# A nanobody against ribosomal protein bS6

## The starting interface

The starting design is a nanobody modelled with all three complementarity-determining regions (CDRs) against its target, the small ribosomal subunit protein bS6 from Alphaproteobacteria. All structures and outcomes here are computed rather than measured, with each edit's effect deduced from a prediction of the complex.

Target sequence: MALYEHLLIARQDISAQAVDALATHLKTIVEGEGGKVEKQEYWGLRGLAYRIKKNRKGHYVLLNINAPAKAVIELERQLKINEDVLRFLTVKVEAFEVSSNKARRDDRADKPEAENTEELV

Starting binder: QVQLVESGGGLVQAGDSLRLSCAASGRTLSLLVLGWFRQAPGKERERVASIHTLWGATDYADSVKGRFTISRDNAKRTLYLQMNTLKPEDTAVYYCAARGMYFRDYWGQGTQVTVSS

This is the structural model for those sequences.
Amino acid sequence: MALYEHLLIARQDISAQAVDALATHLKTIVEGEGGKVEKQEYWGLRGLAYRIKKNRKGHYVLLNINAPAKAVIELERQLKINEDVLRFLTVKVEAFEVSSNKARRDDRADKPEAENTEELV
Amino acid sequence: QVQLVESGGGLVQAGDSLRLSCAASGRTLSLLVLGWFRQAPGKERERVASIHTLWGATDYADSVKGRFTISRDNAKRTLYLQMNTLKPEDTAVYYCAARGMYFRDYWGQGTQVTVSS
Repeated sequence: MALYEHLLIARQDISAQAVDALATHLKTIVEGEGGKVEKQEYWGLRGLAYRIKKNRKGHYVLLNINAPAKAVIELERQLKINEDVLRFLTVKVEAFEVSSNKARRDDRADKPEAENTEELV
Repeated sequence: QVQLVESGGGLVQAGDSLRLSCAASGRTLSLLVLGWFRQAPGKERERVASIHTLWGATDYADSVKGRFTISRDNAKRTLYLQMNTLKPEDTAVYYCAARGMYFRDYWGQGTQVTVSS
């Protein structure tokens, strides 16, 4: 059993409800391998640094996973073949981070395109 | 938490090369974007170069294109900036910066680069 922070980026043209269904499917995979999704956060439809499969935006979802490593291996295997998934990142952690900064960046997601050169992304 | 420490700054002559290093520690696998910024006296801080960890894409300020190269060594958890053909206008404090998966930004303390003519 270990702790993982998992960031999922789904293609922009699916609904937020379809993103939630995808996240629920991932939760089922984790639980089937003896794990638990401790937190699921939808971070919204956000800009990508590069176009990915004709997408300029993607749905960002955070999952906090407490599971055996095989659960993460299987989850990532299924994500690699899922047509709705653009990218993902899984990081093994010692403790889950408190994500207070997510709300601040979401508040600024609507800034004019002329300011699209964000400091780091 | 992520900590960033720059090194490799100094005094050089115009036309010289210099390589900056940035050692990263802490939760570095959660970083999405790594970059170099600089600030000259009396000027605003500007982005010099960035690299996106998931896509591998790099981006450069127009003023340094063709002269500077950003790279990284994941095994050493180190970000580099190779600066060639240095000009006096490259004189600045150079900062290593990173953005994590929670869109939190981390900054180093900076390293001085001075290019004399």

Numbering is sequential along each chain and follows no antibody scheme. In CDR1, Arg27 forms salt bridges with target Glu5 and Glu97, while Leu29 and Leu32 lie against target Val91 and Leu7. CDR2 sets His52, Trp55 and Ala57 along the target loop from Leu48 to Ile52. In CDR3, Met101 rests on target Glu5 and Leu7, Tyr102 hydrogen-bonds to that glutamate, and Tyr102 and Phe103 flank target Trp43. Binder Val33 and Phe37 meet the target's C-terminal tail.

Each variant is built on the best design so far, the incumbent, and compared with it.

## The acidic patch and the CDR2 edge

Lysine in place of Arg27, with phenylalanine in place of Tyr102, seems to diminish predicted affinity. Both original residues engage target Glu5 and Glu97. Lysine keeps the charge but offers fewer hydrogen-bond donors, and phenylalanine has no polar group for Glu5. The variant has no reliable pose, so a weakened hold on this acidic patch is only an inference, and neither edit can be singled out.

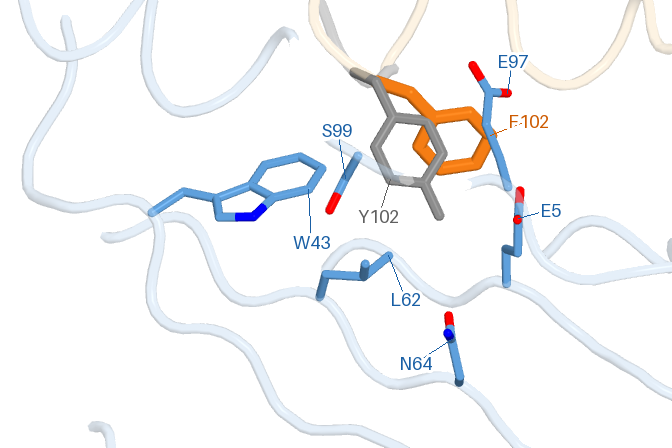
Phenylalanine in place of Tyr102, laid onto the earlier pose near target Glu5, Trp43 and Glu97, with the old side chain gray, the new one orange and target residues blue. The close-ups each come from a single predicted structure, whose polar contacts are dashed; the discussion ignores those that don't recur across predictions.

Tyrosine in place of His52 and methionine in place of Thr58 are together predicted to help binding greatly. Histidine packs against target Ala49, whereas the larger tyrosine also covers target Tyr50. Position 58 makes no lasting contact before or after. The pose shifts, and binder Leu54 moves from target Leu89 to Arg87. Wider coverage of the loop is a plausible cause, though the edits are not separated. Both pass into the new incumbent.

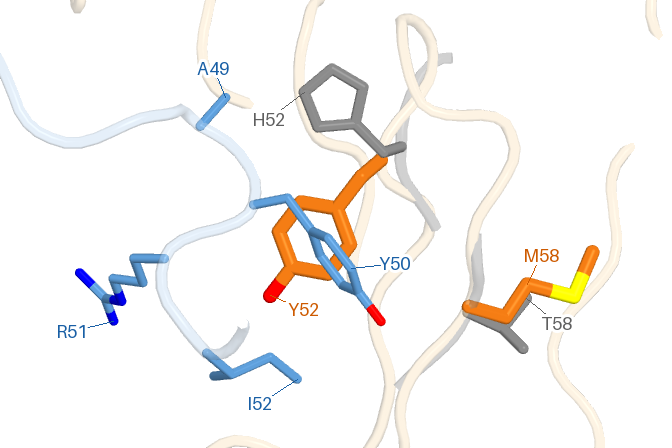
Tyrosine in place of His52 and methionine in place of Thr58 beside target Ala49, Tyr50 and Ile52, with the old binder laid onto the new pose.

With aspartate in place of Gly56, the binder may well hold the target more avidly, according to the prediction. Neither residue at this CDR2 position contacts the target steadily. The pose shifts and binder Met101 leaves target Leu89, which does not explain the gain. Replacing a flexible glycine might restrain the loop. The edit is carried forward.

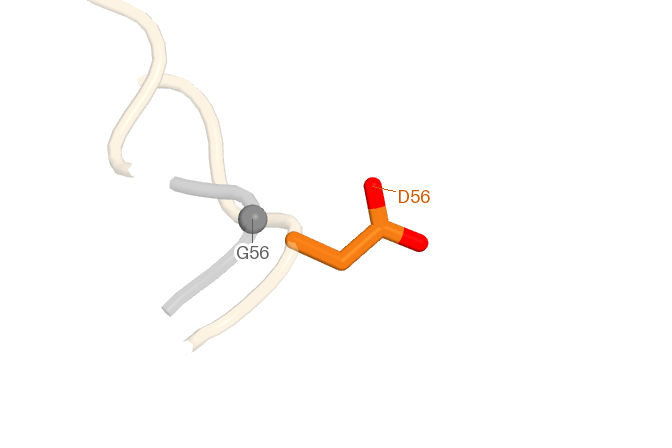
Aspartate in place of Gly56, with no target residue close enough to be drawn.

With valine in place of Ser50, the binder is predicted to match the incumbent. Neither side chain has a stable target partner, so the added hydrophobic surface presumably goes unused. Binder Phe37 gains a contact with target Leu120, to no evident benefit, and serine stays.

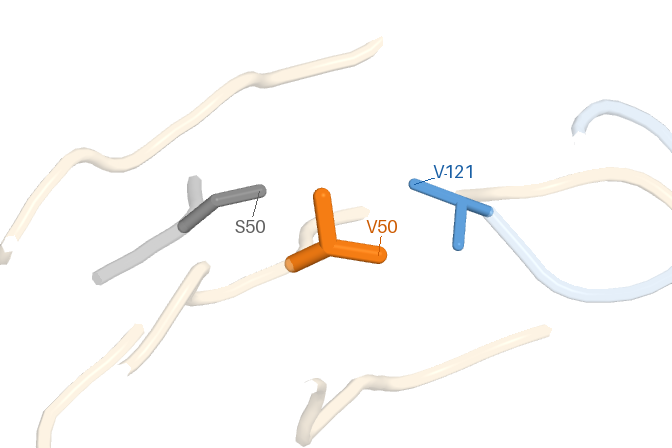
Valine in place of Ser50, shown with target Val121.

## Around target Tyr50 and Trp43

The predicted effect of glycine in place of Tyr52, threonine in place of Met58 and glycine in place of Tyr102 is a large loss of engagement. The glycines remove one ring from target Ala49 and Tyr50 and another from target Glu5, Trp43, Leu62 and Glu97. Met58 only grazes target Ile52. No dependable pose remains, probably because two anchors go at once, though their shares are unknown.

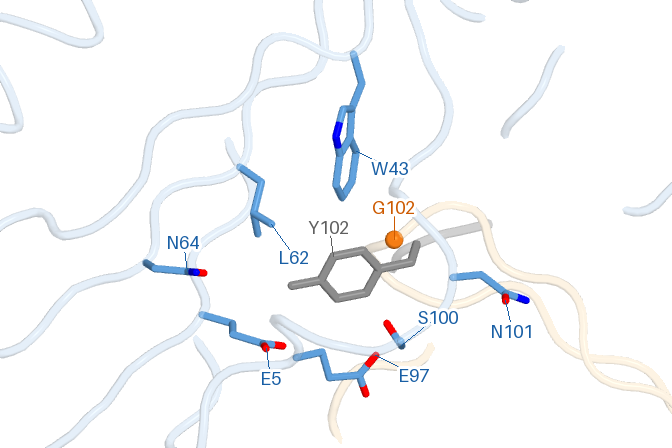
Glycine in place of Tyr102, near target Glu5, Trp43, Leu62 and Glu97.

Checked in silico, tyrosine in place of Phe103 with histidine in place of binder Arg104 looks like a severe downgrade. Phe103 packs against target Trp43, Arg46, Tyr60 and Arg104, while the binder's own Arg104 has no steady partner in the incumbent. An added hydroxyl may fit this site poorly, or the arginine may support CDR3. Without a credible pose, these possibilities cannot be distinguished.

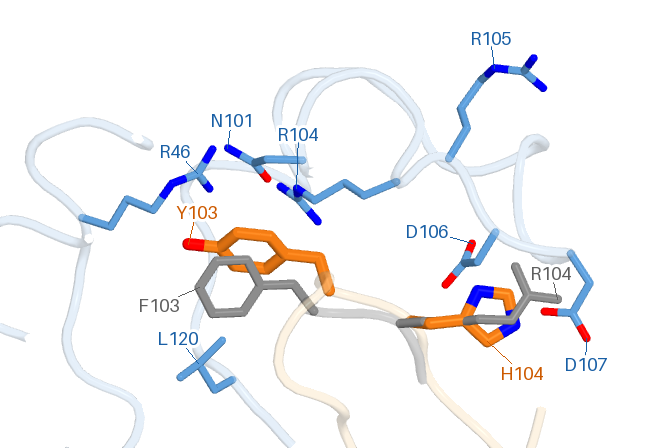
Tyrosine in place of Phe103 and histidine in place of binder Arg104, laid onto the earlier pose near target Arg46, Arg104 and Arg105.

Aspartate in place of Ala57 seems to enhance predicted affinity. Alanine merely packs against target Tyr50. Aspartate makes a backbone hydrogen bond with that residue and a salt bridge with target Arg87, a charge pairing that probably underlies the gain. As the pose shifts, binder Leu32, Val33 and Ser50 settle onto target Leu89, Ala49 and Tyr50, respectively. Binder Arg27 loses its salt bridge with target Glu5, and Leu54 and Trp55 give up contacts with target Arg87 and Leu48. This variant becomes the incumbent.

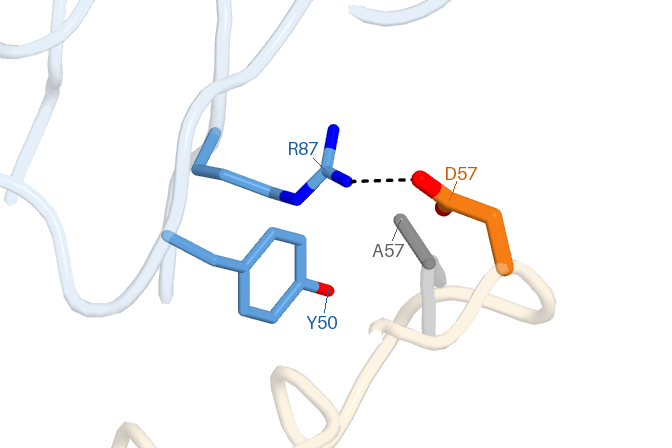
Aspartate in place of Ala57 beside target Tyr50 and Arg87, with the old binder laid onto the new pose.

Glycine in place of Tyr102, this time alone, is expected to hurt binding badly. The edit removes the hydrogen bond to target Glu5 and the packing against target Trp43, Leu62 and Glu97, and the complex cannot be placed with confidence. This isolates position 102 as an anchor, although glycine may also loosen the CDR3 backbone.

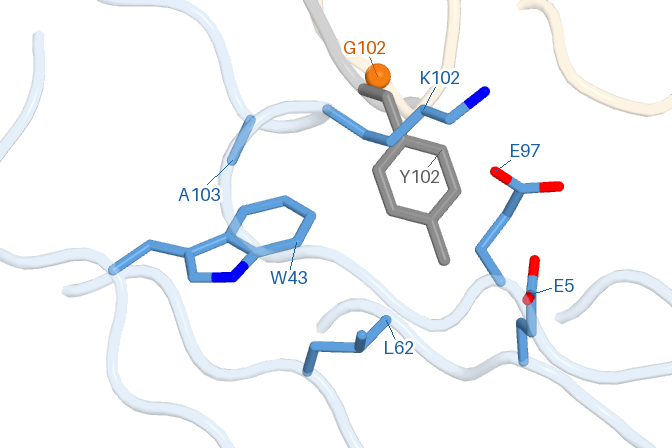
Glycine in place of Tyr102, laid onto the earlier pose near target Glu5, Trp43, Leu62 and Glu97.

With valine in place of Leu32, tryptophan in place of Tyr102 and lysine in place of Phe103, the binder may well grip far less avidly in the model. Valine shortens the side chain lying on target Leu89, tryptophan alters the bulk and donor geometry beside target Glu5, and lysine brings positive charge toward target Arg46 and Arg104. Any of these could explain why no convincing pose emerges.

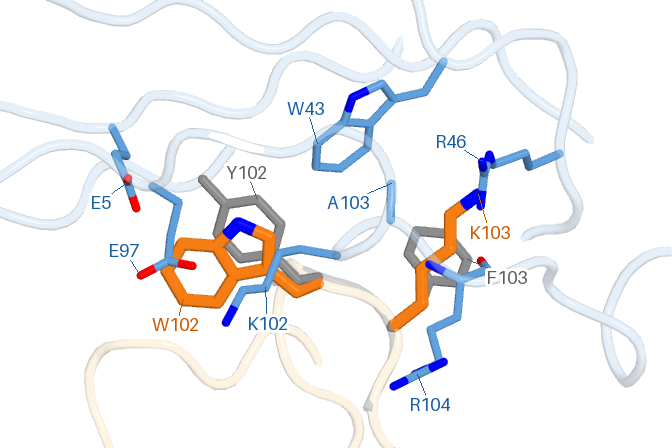
Tryptophan in place of Tyr102 and lysine in place of Phe103, laid onto the earlier pose near target Glu5, Trp43, Arg46 and Arg104.

## The strand face around target Leu89 and Val91

Carrying valine in place of Ser30, leucine in place of Ser50 and lysine in place of Ile51, the binder is predicted to fall far short of the incumbent. Ser30 brushes target Leu89 and Val91, while Ser50 packs against target Tyr50 and Ile51 skims it. Larger residues might crowd these sites. Position 51 also usually faces a nanobody's core, where lysine would be costly. The pose is too uncertain to decide among these explanations.

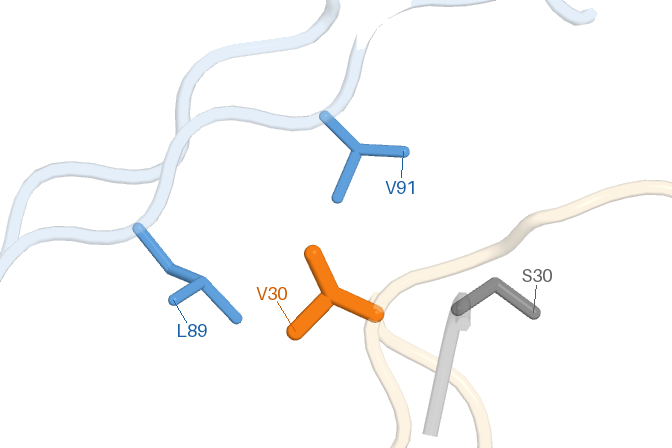
Valine in place of Ser30, near target Leu89 and Val91.

With leucine in place of Ser30 and tyrosine in place of Met101, computed engagement is sharply reduced. Met101 lies across target Glu5, His6, Leu7, Leu89 and Val91, and Ser30 borders the last two. Both edits add bulk over the same strands, so crowding is a reasonable inference, but there is no trustworthy pose to confirm it.

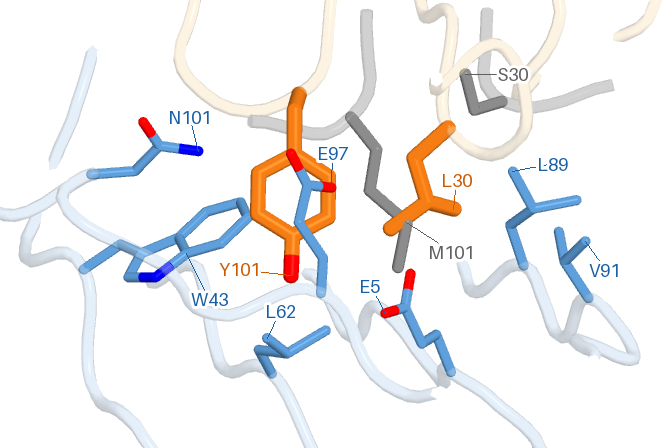
Tyrosine in place of Met101 and leucine in place of Ser30, near target Glu5, Leu62, Leu89 and Val91.

In silico, lysine in place of Leu54 with valine in place of Tyr102 looks like a downgrade. Lysine keeps leucine's contact with target Leu89 but loses Phe88. Valine retains only target Trp43, giving up Glu5, Leu62 and Glu97. Binder Arg27 and Leu32 gain contacts with target Glu97 and Leu7, apparently too little to compensate. A short, nonpolar residue at 102 seems unable to span the site, though the lysine may share responsibility.

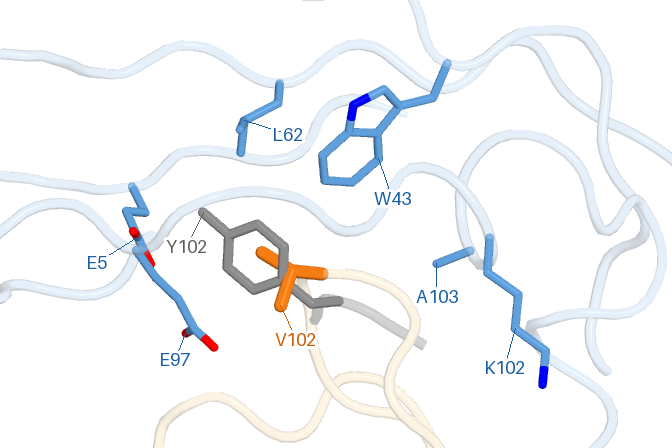
Valine in place of Tyr102, near target Glu5, Trp43, Leu62 and Glu97.

Asparagine in place of Leu29, leucine in place of Met101 and leucine in place of Phe103 together seem to raise predicted affinity. Position 29 stays peripheral, lightly touching target Leu89, Val91 and now Lys92. Leu101 keeps methionine's partners except target His6. Leu103 keeps target Arg46 and Tyr60 and trades target Arg104 for Trp43. The pose shifts, and binder Tyr102 loses a backbone hydrogen bond to target Arg104. Compact aliphatic side chains may seat CDR3 better, but no edit can be credited alone. All three enter the incumbent.

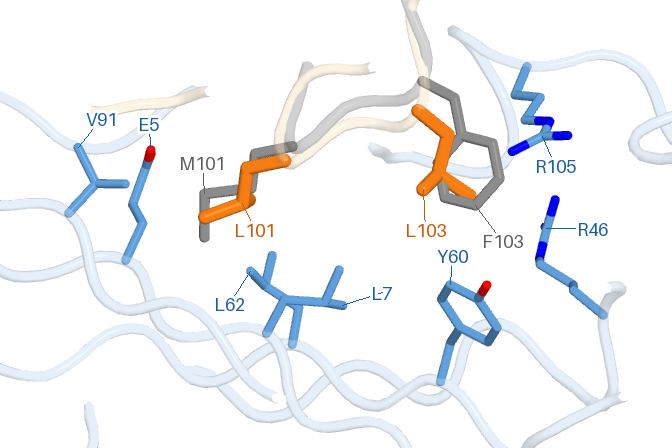
Leucine in place of both Met101 and Phe103, near target Leu7, Arg46, Tyr60 and Val91.

## The rim and the CDR3 site

Methionine in place of Arg27 appears neutral for predicted binding. In this incumbent the arginine has no salt bridges and only skims target Val91 and Val93, and methionine finds no steady partner. The shifted pose separates binder Arg104 from the like-charged target Arg104, without net benefit. Position 27 seems to contribute little here, and arginine is retained.

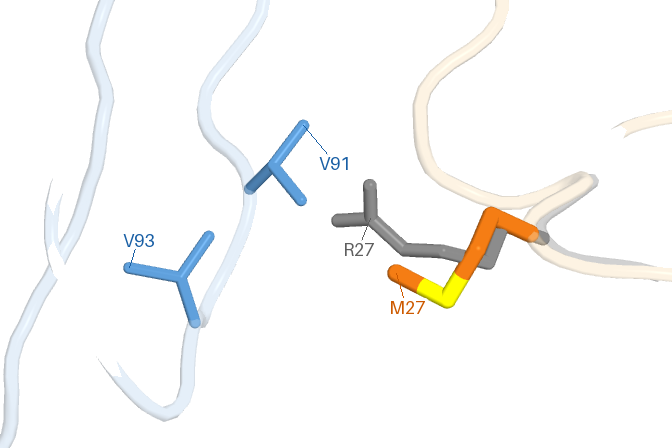
Methionine in place of Arg27, near target Val91 and Val93.

With leucine in place of Thr53 and threonine in place of Met58, the binder may well attach less avidly, as modelled. Position 53 loses a slight touch on target Leu89, while 58 brushes target Tyr50 either way. The larger changes lie elsewhere: the pose shifts, binder Val33 leaves target Ala49, and binder Tyr52 loses its backbone hydrogen bond to target Tyr50. One or both edited residues may therefore help position CDR2.

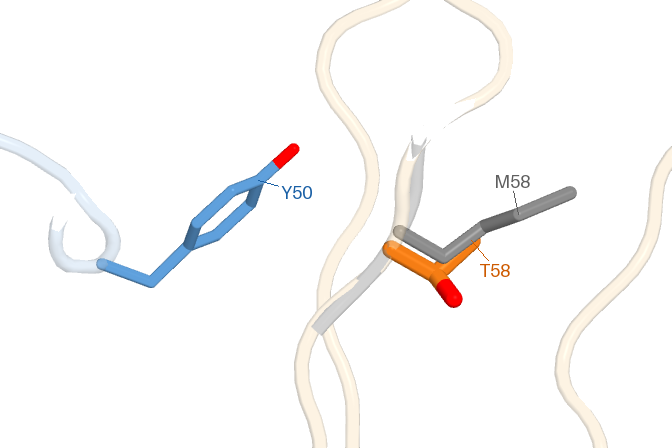
Threonine in place of Met58, beside target Tyr50.

With tryptophan in place of Leu101, the binder is predicted to underperform the incumbent by a wide margin. Leucine fits against target Glu5, Leu7, Leu89 and Val91, whereas tryptophan yields no reliable pose. This single edit, consistent with the earlier variant carrying tyrosine here, suggests that the site accepts a medium aliphatic chain but lacks room for a large ring.

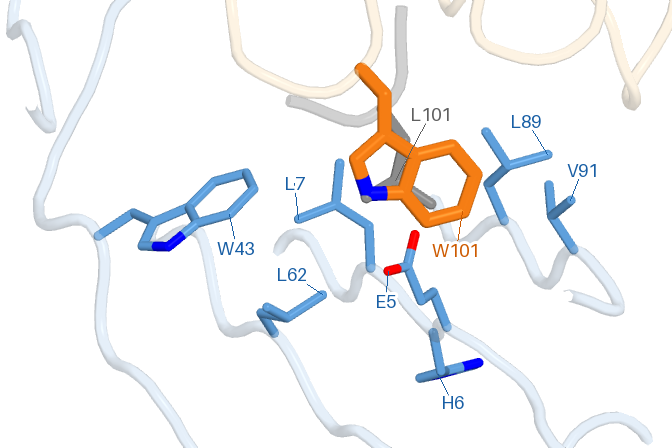
Tryptophan in place of Leu101, near target Glu5, Leu7, Leu89 and Val91.

Phenylalanine in place of Trp55, with arginine in place of Tyr102, leaves computed engagement comparable to the incumbent's. The smaller ring keeps target Arg87 but loses Phe88, and binder Leu54 shifts from target Leu89 to Arg87. Arginine gives up target Leu62, yet packs against Trp43 and forms salt bridges with Glu5 and Glu97. A long chain with a donor at its tip can apparently stand in for tyrosine, although the two edits may offset each other. Neither is kept.

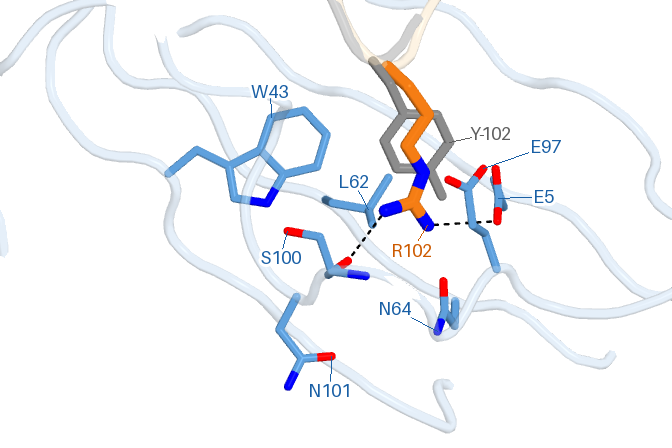
Arginine in place of Tyr102, near target Glu5, Trp43, Leu62 and Glu97.

## What the target asks of a binder

The best design overall carries Asn29, Tyr52, Asp56, Asp57, Met58, Leu101 and Leu103. It is predicted to bind far better than the starting design, through a confidently modelled interface.

Final binder: QVQLVESGGGLVQAGDSLRLSCAASGRTNSLLVLGWFRQAPGKERERVASIYTLWDDMDYADSVKGRFTISRDNAKRTLYLQMNTLKPEDTAVYYCAARGLYLRDYWGQGTQVTVSS

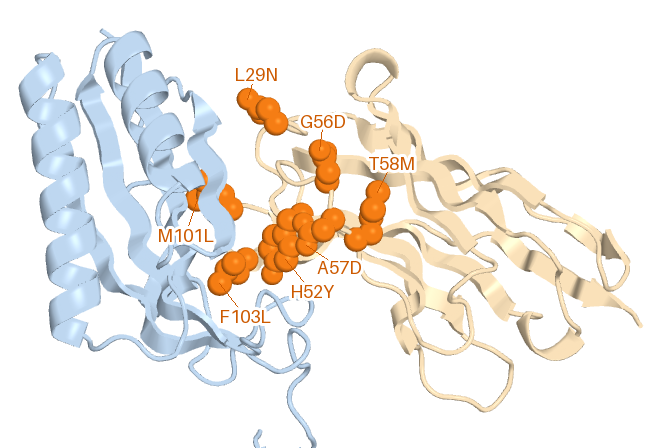
The whole final complex, with the target pale blue, the binder pale orange and the side chains that differ from the start as orange spheres.

In CDR2, the predictions favor tyrosine at 52, which covers target Ala49, Tyr50, Ile52 and Arg87 and hydrogen-bonds to the loop, and aspartate at 57 to pair with target Arg87. Hydrophobic residues at 54 and 55 cover target Arg87 to Leu89. Aspartate at 56 is also favored, though no direct contact accounts for it.

In CDR3, they favor a medium aliphatic residue at 101 over target Leu7, Leu89 and Val91, and a nonpolar one such as leucine at 103 against target Trp43, Arg46 and Tyr60. Between them, position 102 appears to need a side chain that both packs on target Trp43 and offers a polar partner to target Glu5, as tyrosine and arginine do.

The clearest things to avoid, by these predictions, are glycine at 102 and tryptophan at 101. Added bulk at 30, lysine at 51 and tyrosine or lysine at 103 are also suspect, but occur only alongside other edits.